Tuning a minibinder against a Halieaceae DUF2188 protein

The surface covered by the binder is a helix and the loop that follows it on a DUF2188 domain-containing protein from Halieaceae. It mixes hydrophobic side chains with charged ones, and the 76-residue minibinder meets it mainly with its second and fourth helices.

Target sequence: MTDVYVVRNQLGHYWGKGKAWADGSDPRSVARFRHEDEAVNTLFELSSRDIELRGEVLAVTLSERGEPQVTPSDHPLPQEPEEDDEDAAAASGEDALSS

Starting binder: SILKELKKLLDDIIKNGKTPKENLKFLQDIQDLADNASKKDLKKYYKIVKKVLKKVKKNRKVLKAVLKIVKKRINQ

Predicted complex (target, then binder):
Amino acid sequence: MTDVYVVRNQLGHYWGKGKAWADGSDPRSVARFRHEDEAVNTLFELSSRDIELRGEVLAVTLSERGEPQVTPSDHPLPQEPEEDDEDAAAASGEDALSS
Amino acid sequence: SILKELKKLLDDIIKNGKTPKENLKFLQDIQDLADNASKKDLKKYYKIVKKVLKKVKKNRKVLKAVLKIVKKRINQ
């Protein structure tokens, strides 16, 4: 039984692998961190950029498939598709927990 | 007062080395207090933090994040 860390905002959305918030309906889209301090540092950086962000770091258990067991949010995601004109720098720490 | 509480938080972060968790908690406490602070008090706090940032060698990243948050709140 292995715990990983995820970042959740005030709407119940999770910080995703694509550098965007996800509602948690697909656990594979949720960025996961092996070490708590990685997730904490990520939330710190997100919070410094978005003054409305009120987030938390959560420890969650991986499923049998190695997916983070997160609770999907009923709160809808923003409608606008994210424009992808920047390099997609890796913000995920998930590789540390490959199974 | 809110400004007084903001100053207490600043003093604490200056005096102590902080873990990533403590830095996050500090930033979140600043955000919560700033939500309810007047623009006049936020402008005073901004100047205080800028002055401190000129003098310290540690915690500079945290203090810069505070300046960003306070400045954005003033400009709302």

All structures here are models, and each verdict on binding comes from a computed assessment of the interface, not from measurement. Each trial is compared with the working design, the best found up to that point.

Trial 1 makes K61R and K68R in helix 4. Binder Lys61 forms a salt bridge with target Glu45, while Lys68 only grazes target Ser48. The variant scores above the start and becomes the working design. Arg61 keeps the bridge and lies against target Phe44, and Arg68 hydrogen-bonds to Ser48, despite the like charge of target Arg49 nearby. Arginine's broad guanidinium group may reach more of this surface, though either mutation could be responsible.

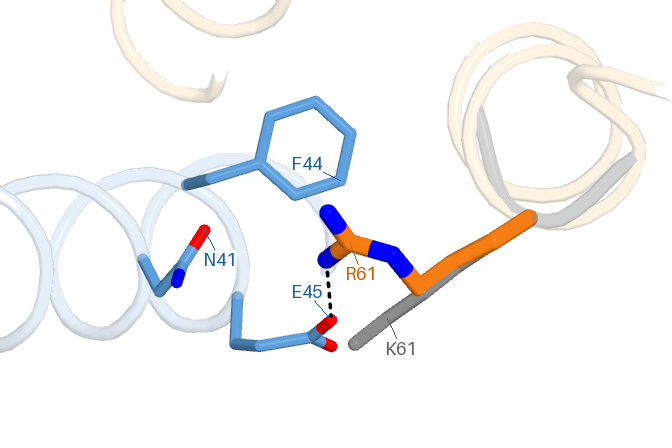
K61R near target Asn41, Phe44 and Glu45, with the old binder laid onto the new pose; old side chains are gray, new ones orange and target residues blue. Only one of the repeated predictions is pictured each time, with dashes for its possible hydrogen bonds; the text counts only contacts that most of the models share.

Trial 2 combines P20S, N23K and L27Q in helix 2. On the target, Pro20 touches Asp37, Val40 and Asn41, Asn23 touches Phe44, and Leu27 covers Phe44, Ser47 and Ser48. The combination is computed to be strongly unfavorable. Lys23 still meets Phe44, but Ser20 retains only Val40, Gln27 loses Ser48, and neighboring contacts loosen. Replacing nonpolar side chains with polar ones probably weakens the cover over Val40 and Phe44.

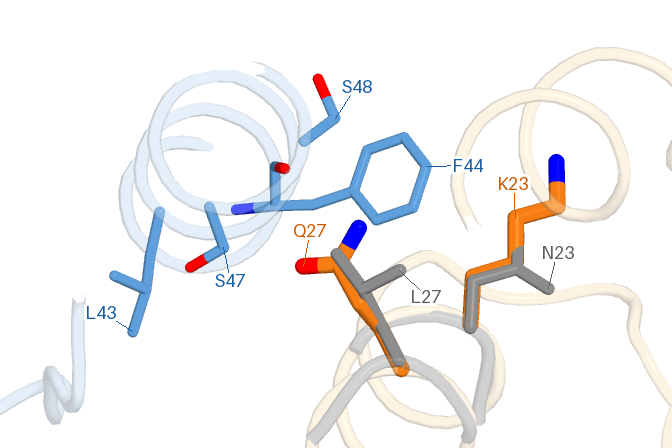
L27Q and N23K beside target Leu43, Phe44, Ser47 and Ser48.

Trial 3 introduces Q31N, N59H and K72M. Binder Gln31 hydrogen-bonds to the backbone of target Ser47 and touches Arg54, Lys72 bonds to the backbone of target Arg49 and touches Ile51, and Asn59 has no lasting target contact. This set scores above the working design and is carried forward. Asn31 now touches Ile51 and bonds to its backbone, Met72 rests on Arg49 and Ile51, and binder Arg73 also meets Ile51, while His59 stays clear. Closer enclosure of that hydrophobic loop residue is a plausible reason.

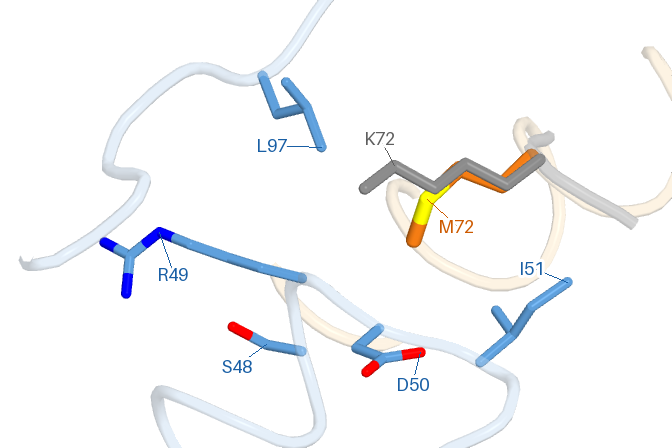
K72M with target Ser48, Arg49, Asp50 and Ile51.

Trial 4 tests D41S, K50R and I69V. Binder Asp41 and Lys50 lie in helix 3, off the interface, whereas Ile69 contacts target Ser48 and Ile51. The result is essentially level, so the working design stays. Val69 keeps both contacts, suggesting that isoleucine's extra methyl group matters little here.

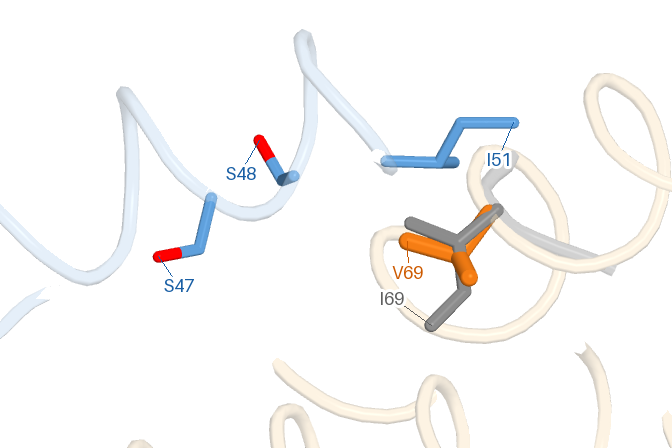
I69V next to target Ser47, Ser48 and Ile51.

Trial 5 brings together K21H, A65T and R73D. Binder Lys21 pairs with target Glu36 and touches Val40, Ala65 sits against target Phe44, and Arg73 leans on target Ile51 near Arg54. The variant scores far below the working design. It has no reliable modelled placement, so new contacts cannot be read. Losing the Glu36 salt bridge, or putting a short acid beside Ile51, could be the cause.

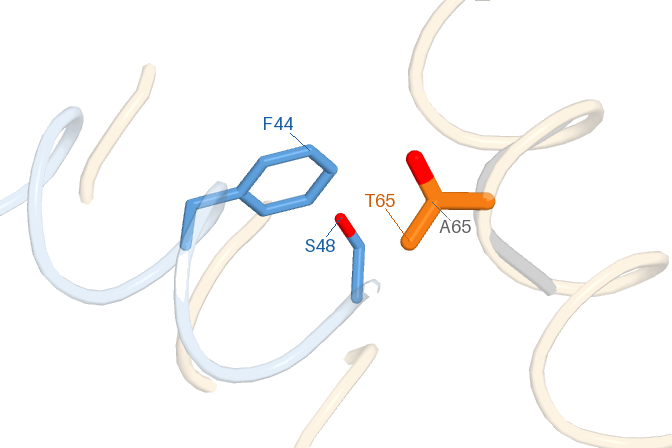
A65T by target Phe44 and Ser48, with the variant laid onto the earlier design's pose.

In trial 6 the mutations are L24E, L27Y and A65R. All three original binder residues touch target Phe44, with Leu24 also covering Val40 and Leu43, and Leu27 reaching Ser47 and Ser48. The effect is computed to be very unfavorable, and the binder's position becomes uncertain. Added charge and bulk probably both suit this close-fitting hydrophobic patch poorly.

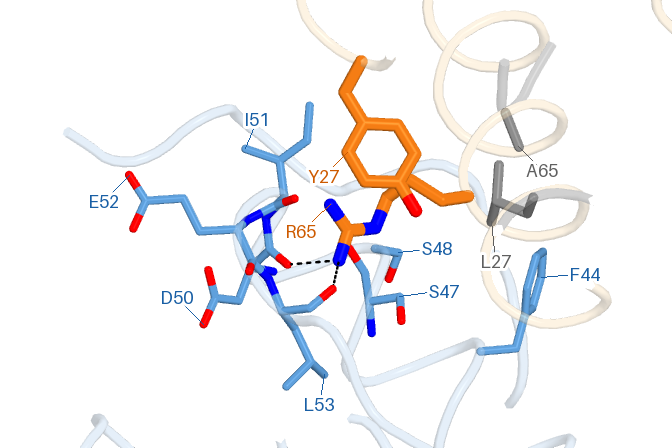
A65R and L27Y with target Phe44, Ser47, Ser48 and the loop from Asp50 to Leu53.

Trial 7 makes R61Q, R68K and R73M. Binder Arg61 engages target Asn41, Phe44 and Glu45, Arg68 bonds to target Ser48, and Arg73 touches target Ile51. The variant scores about even with the working design, which is retained. Gln61 and Lys68 only brush the target, while Met73 still contacts Ile51. The arginines thus seem dispensable, although removing a positive charge near target Arg54 might offset the lost bonds.

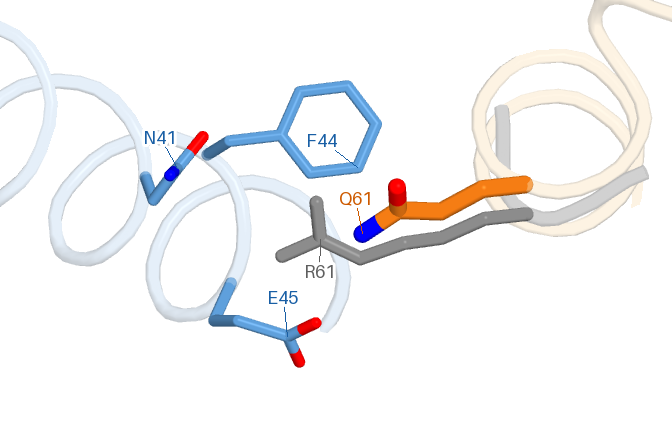
R61Q facing target Asn41, Phe44 and Glu45.

Trial 8 joins L24N with R61Q and R68N. Binder Leu24 spans target Val40, Leu43 and Phe44, and the arginines hold the contacts just described. This variant falls far below the working design, with no dependable model of the complex. Since R61Q was tolerated in trial 7, suspicion rests mainly on a polar amide replacing leucine in the hydrophobic patch, though R68N may contribute.

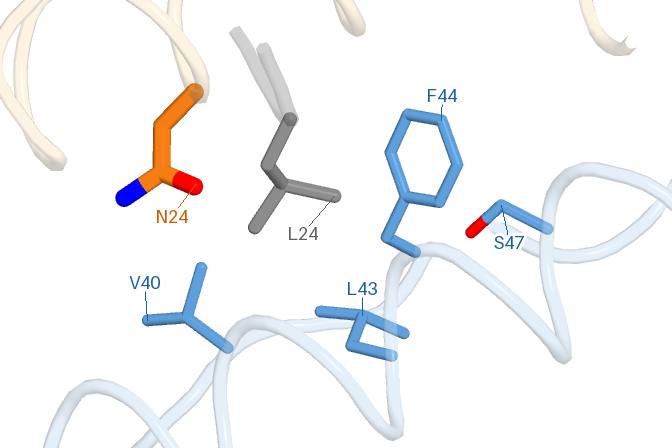
L24N over target Val40, Leu43, Phe44 and Ser47, with the variant laid onto the earlier design's pose.

Trial 9 applies N31Q, I69Y and M72K. All three binder residues touch target Ile51, with Asn31 bonding to its backbone, Ile69 also meeting Ser48, and Met72 meeting Arg49. The computed effect is neutral, and nothing is adopted. Gln31 turns to Arg54 and Lys72 keeps only Arg49, but Tyr69 holds Ser48 and Ile51, and binder Arg68 gains a salt bridge with target Glu45. That bridge or the larger ring may compensate for undoing part of trial 3.

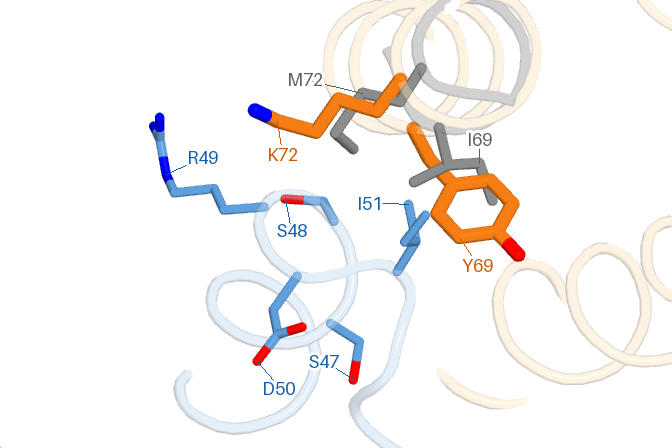
I69Y and M72K along the target from Ser47 to Ile51.

Trial 10 pairs Q28K with N31G. Binder Gln28 and Asn31 hydrogen-bond to the backbones of target Gly55 and Ile51, respectively. The pair is computed to be highly unfavorable, and the binder finds no convincing position. Both links to the loop are plausibly lost, and glycine may also destabilize helix 2.

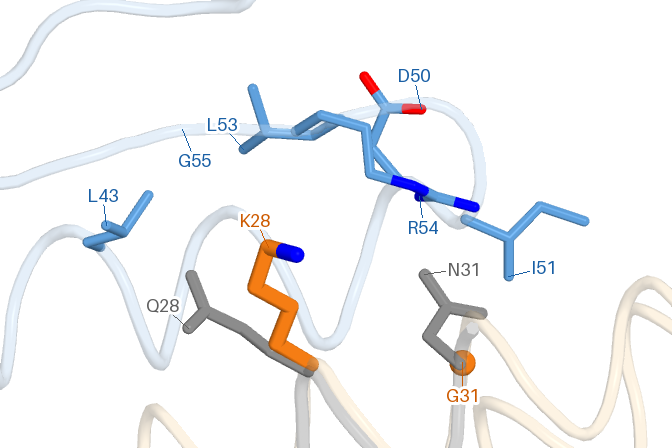
Q28K and N31G near target Leu43, Ile51, Arg54 and Gly55, with the variant laid onto the earlier design's pose.

Trial 11 tries R61H and A65T. Both original binder residues touch target Phe44, and Arg61 also bonds to Asn41 and Glu45. Little changes in the prediction, so the working design stands. His61 hydrogen-bonds to Glu45, and Thr65 contacts Phe44 and Ser48. Threonine apparently fits here, which points to K21H or R73D as the likelier problem in trial 5.

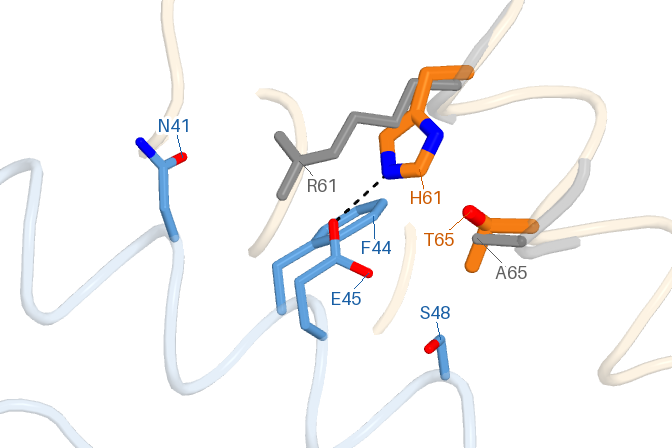
R61H and A65T with target Asn41, Phe44, Glu45 and Ser48.

Trial 12 consists of N31V and A65G, replacing a binder residue bonded to the target's Ile51 backbone and one resting on Phe44. It scores below the working design. Both new residues make only glancing contact. Valine's side chain cannot hydrogen-bond and glycine offers no methyl group to the ring, so either could explain the decline.

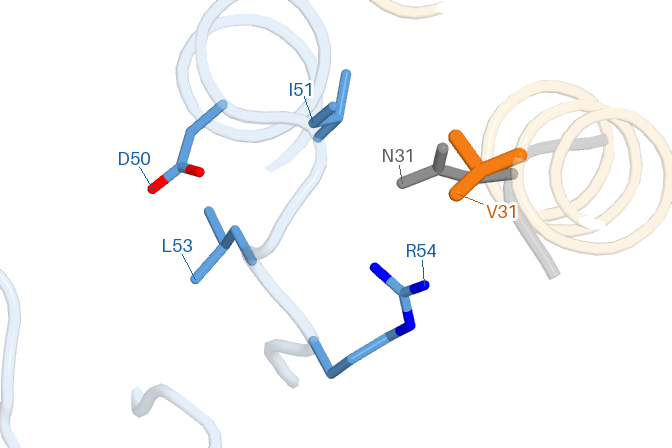
N31V beside target Asp50, Ile51, Leu53 and Arg54.

Trial 13 makes P20F, N31K and R68W. Binder Pro20 sits on target Asp37 and Val40, Asn31 holds target Ile51, and Arg68 bonds to target Ser48. The mutations are computed to be markedly unfavorable. Yet Lys31 bonds to the backbones of target Ser47, Asp50 and Leu53, and Trp68 spreads from Ser48 to Ile51. These gains may be outweighed because Phe20 scarcely reaches the target, binder Asn23 leaves Phe44, and Lys31 lies near the like-charged Arg54.

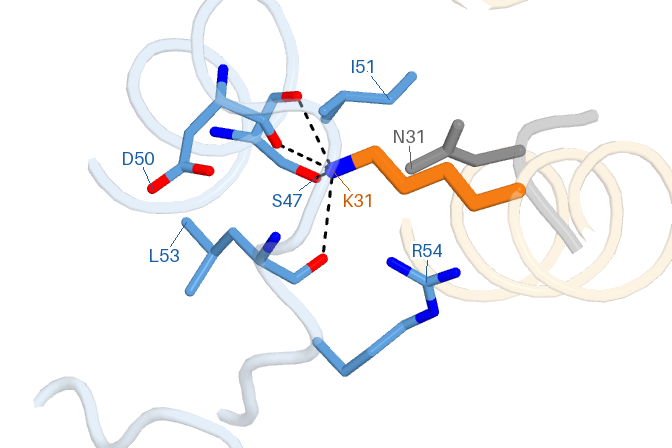
N31K among target Ser47, Asp50, Ile51, Leu53 and Arg54.

Trial 14 combines K8R, D35E and V52T. Binder Asp35 forms a salt bridge with target Arg54, while Lys8 and Val52, in helices 1 and 3, make no persistent contact. The variant scores above the working design and replaces it. Glu35 keeps the bridge, and the other two remain off the interface. Glutamate's longer reach and greater helix propensity may help, but the contacts alone do not explain the gain.

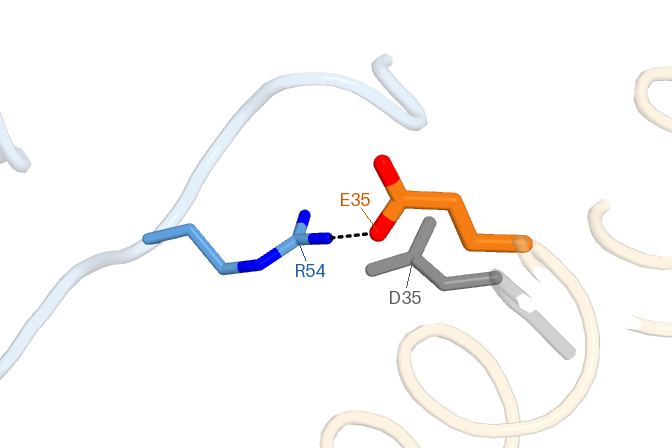
D35E opposite target Arg54.

Trial 15 introduces L27I, R61K and I69R. Binder Leu27 covers target Phe44, Ser47 and Ser48, Arg61 engages target Asn41, Phe44 and Glu45, and Ile69 touches target Ser48 and Ile51. The outcome lies far below the working design. Ile27 retains only Phe44, and Lys61 loses Asn41. Arg69 bonds to the target backbone at Ser47, Asp50 and Ile51, but binder Asn31 loses its hold on Ile51. Arginine may displace that asparagine, and a beta-branched residue may fit position 27 poorly.

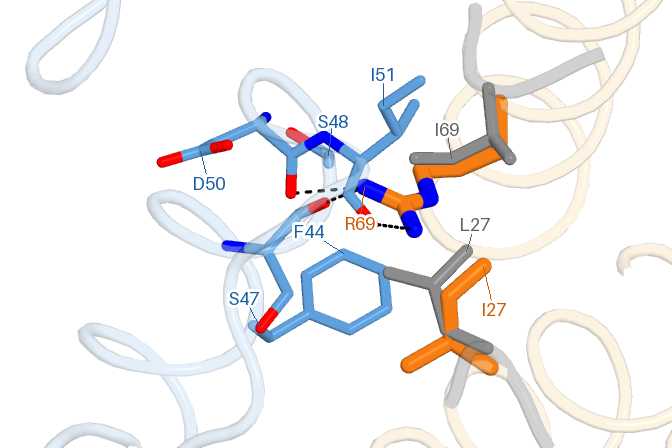
I69R and L27I with target Phe44, Ser47, Ser48, Asp50 and Ile51.

Trial 16 tests L27Y, N31E and I69V. Binder Leu27 lies across target Phe44, Ser47 and Ser48, while Asn31 and Ile69 both touch Ile51, the latter also Ser48. This set is computed to be strongly unfavorable. Glu31 trades Ile51 for a salt bridge with target Arg54, and both Tyr27 and Val69 lose Ser48. As I69V was tolerated earlier, an oversized ring at 27 or the acid at 31 is the likelier cause.

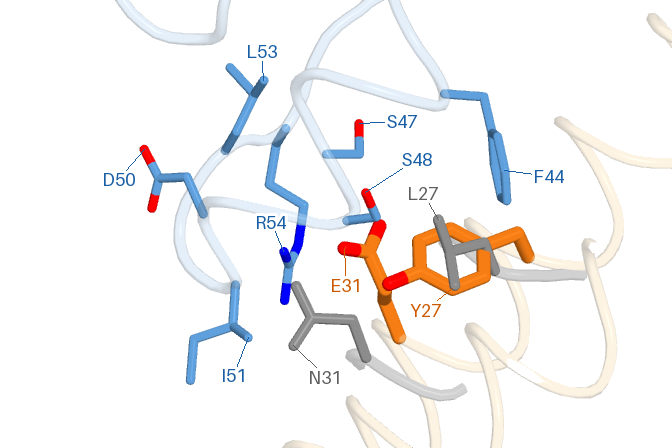
L27Y and N31E with target Phe44, Ser47, Ser48, Ile51 and Arg54.

Trial 17 makes N23Y, R61M and M72S. Binder Asn23 and Arg61 touch target Phe44, Arg61 also bonds to Asn41 and Glu45, and Met72 covers target Arg49 and Ile51. The variant scores well below the working design. Tyr23 and Met61 still meet Phe44, but the polar bonds vanish and Ser72 hardly reaches the target. Since Gln61 was tolerated without those bonds, lost cover at 72 or added bulk at 23 may matter more.

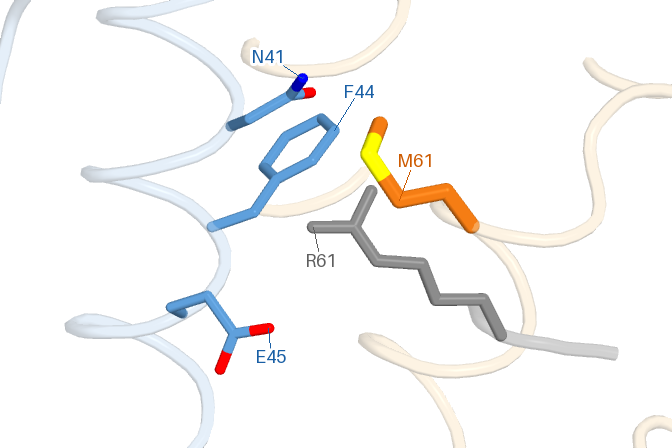
R61M near target Asn41, Phe44 and Glu45.

The best design overall comes from trial 14 and carries K8R, Q31N, D35E, V52T, N59H, K61R, K68R and K72M. It scores far above the start, with a confidently predicted interface.

Final binder: SILKELKRLLDDIIKNGKTPKENLKFLQDINDLAENASKKDLKKYYKIVKKTLKKVKKHRRVLKAVLRIVKMRINQ

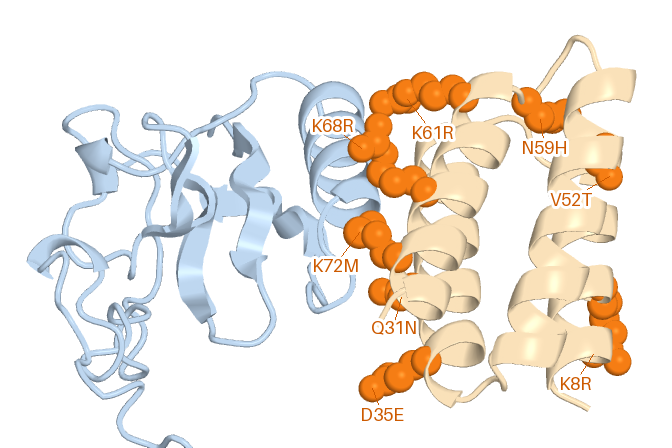
The final complex, with the target pale blue, the binder pale orange and side chains that differ from the start as orange spheres.

The predictions favor a binder that covers two hydrophobic sites on this target, although no mutation was tested alone. The patch of Val40, Leu43 and Phe44 is best met by binder Pro20, Leu24 and Leu27, with Val62 and a small alanine or threonine at 65. Target Ile51 is well served by Asn31 bonding to its backbone, a hydrophobic or aromatic residue at 69, and long side chains at 72 and 73. Around these sites, the favored design pairs binder Lys21 with target Glu36, binder Asp32 and Glu35 with target Arg54, and binder Gln28 with the target's Gly55 backbone. Positions 61 and 68 accept several polar residues.

The changes to avoid, on these predictions, are polar residues at 24, replacements for Pro20 or Leu27, glycine at 31 or 65, and charge at 31 or 69. New hydrogen bonds and salt bridges appear to be worth little when they loosen the fit around target Phe44 and Ile51.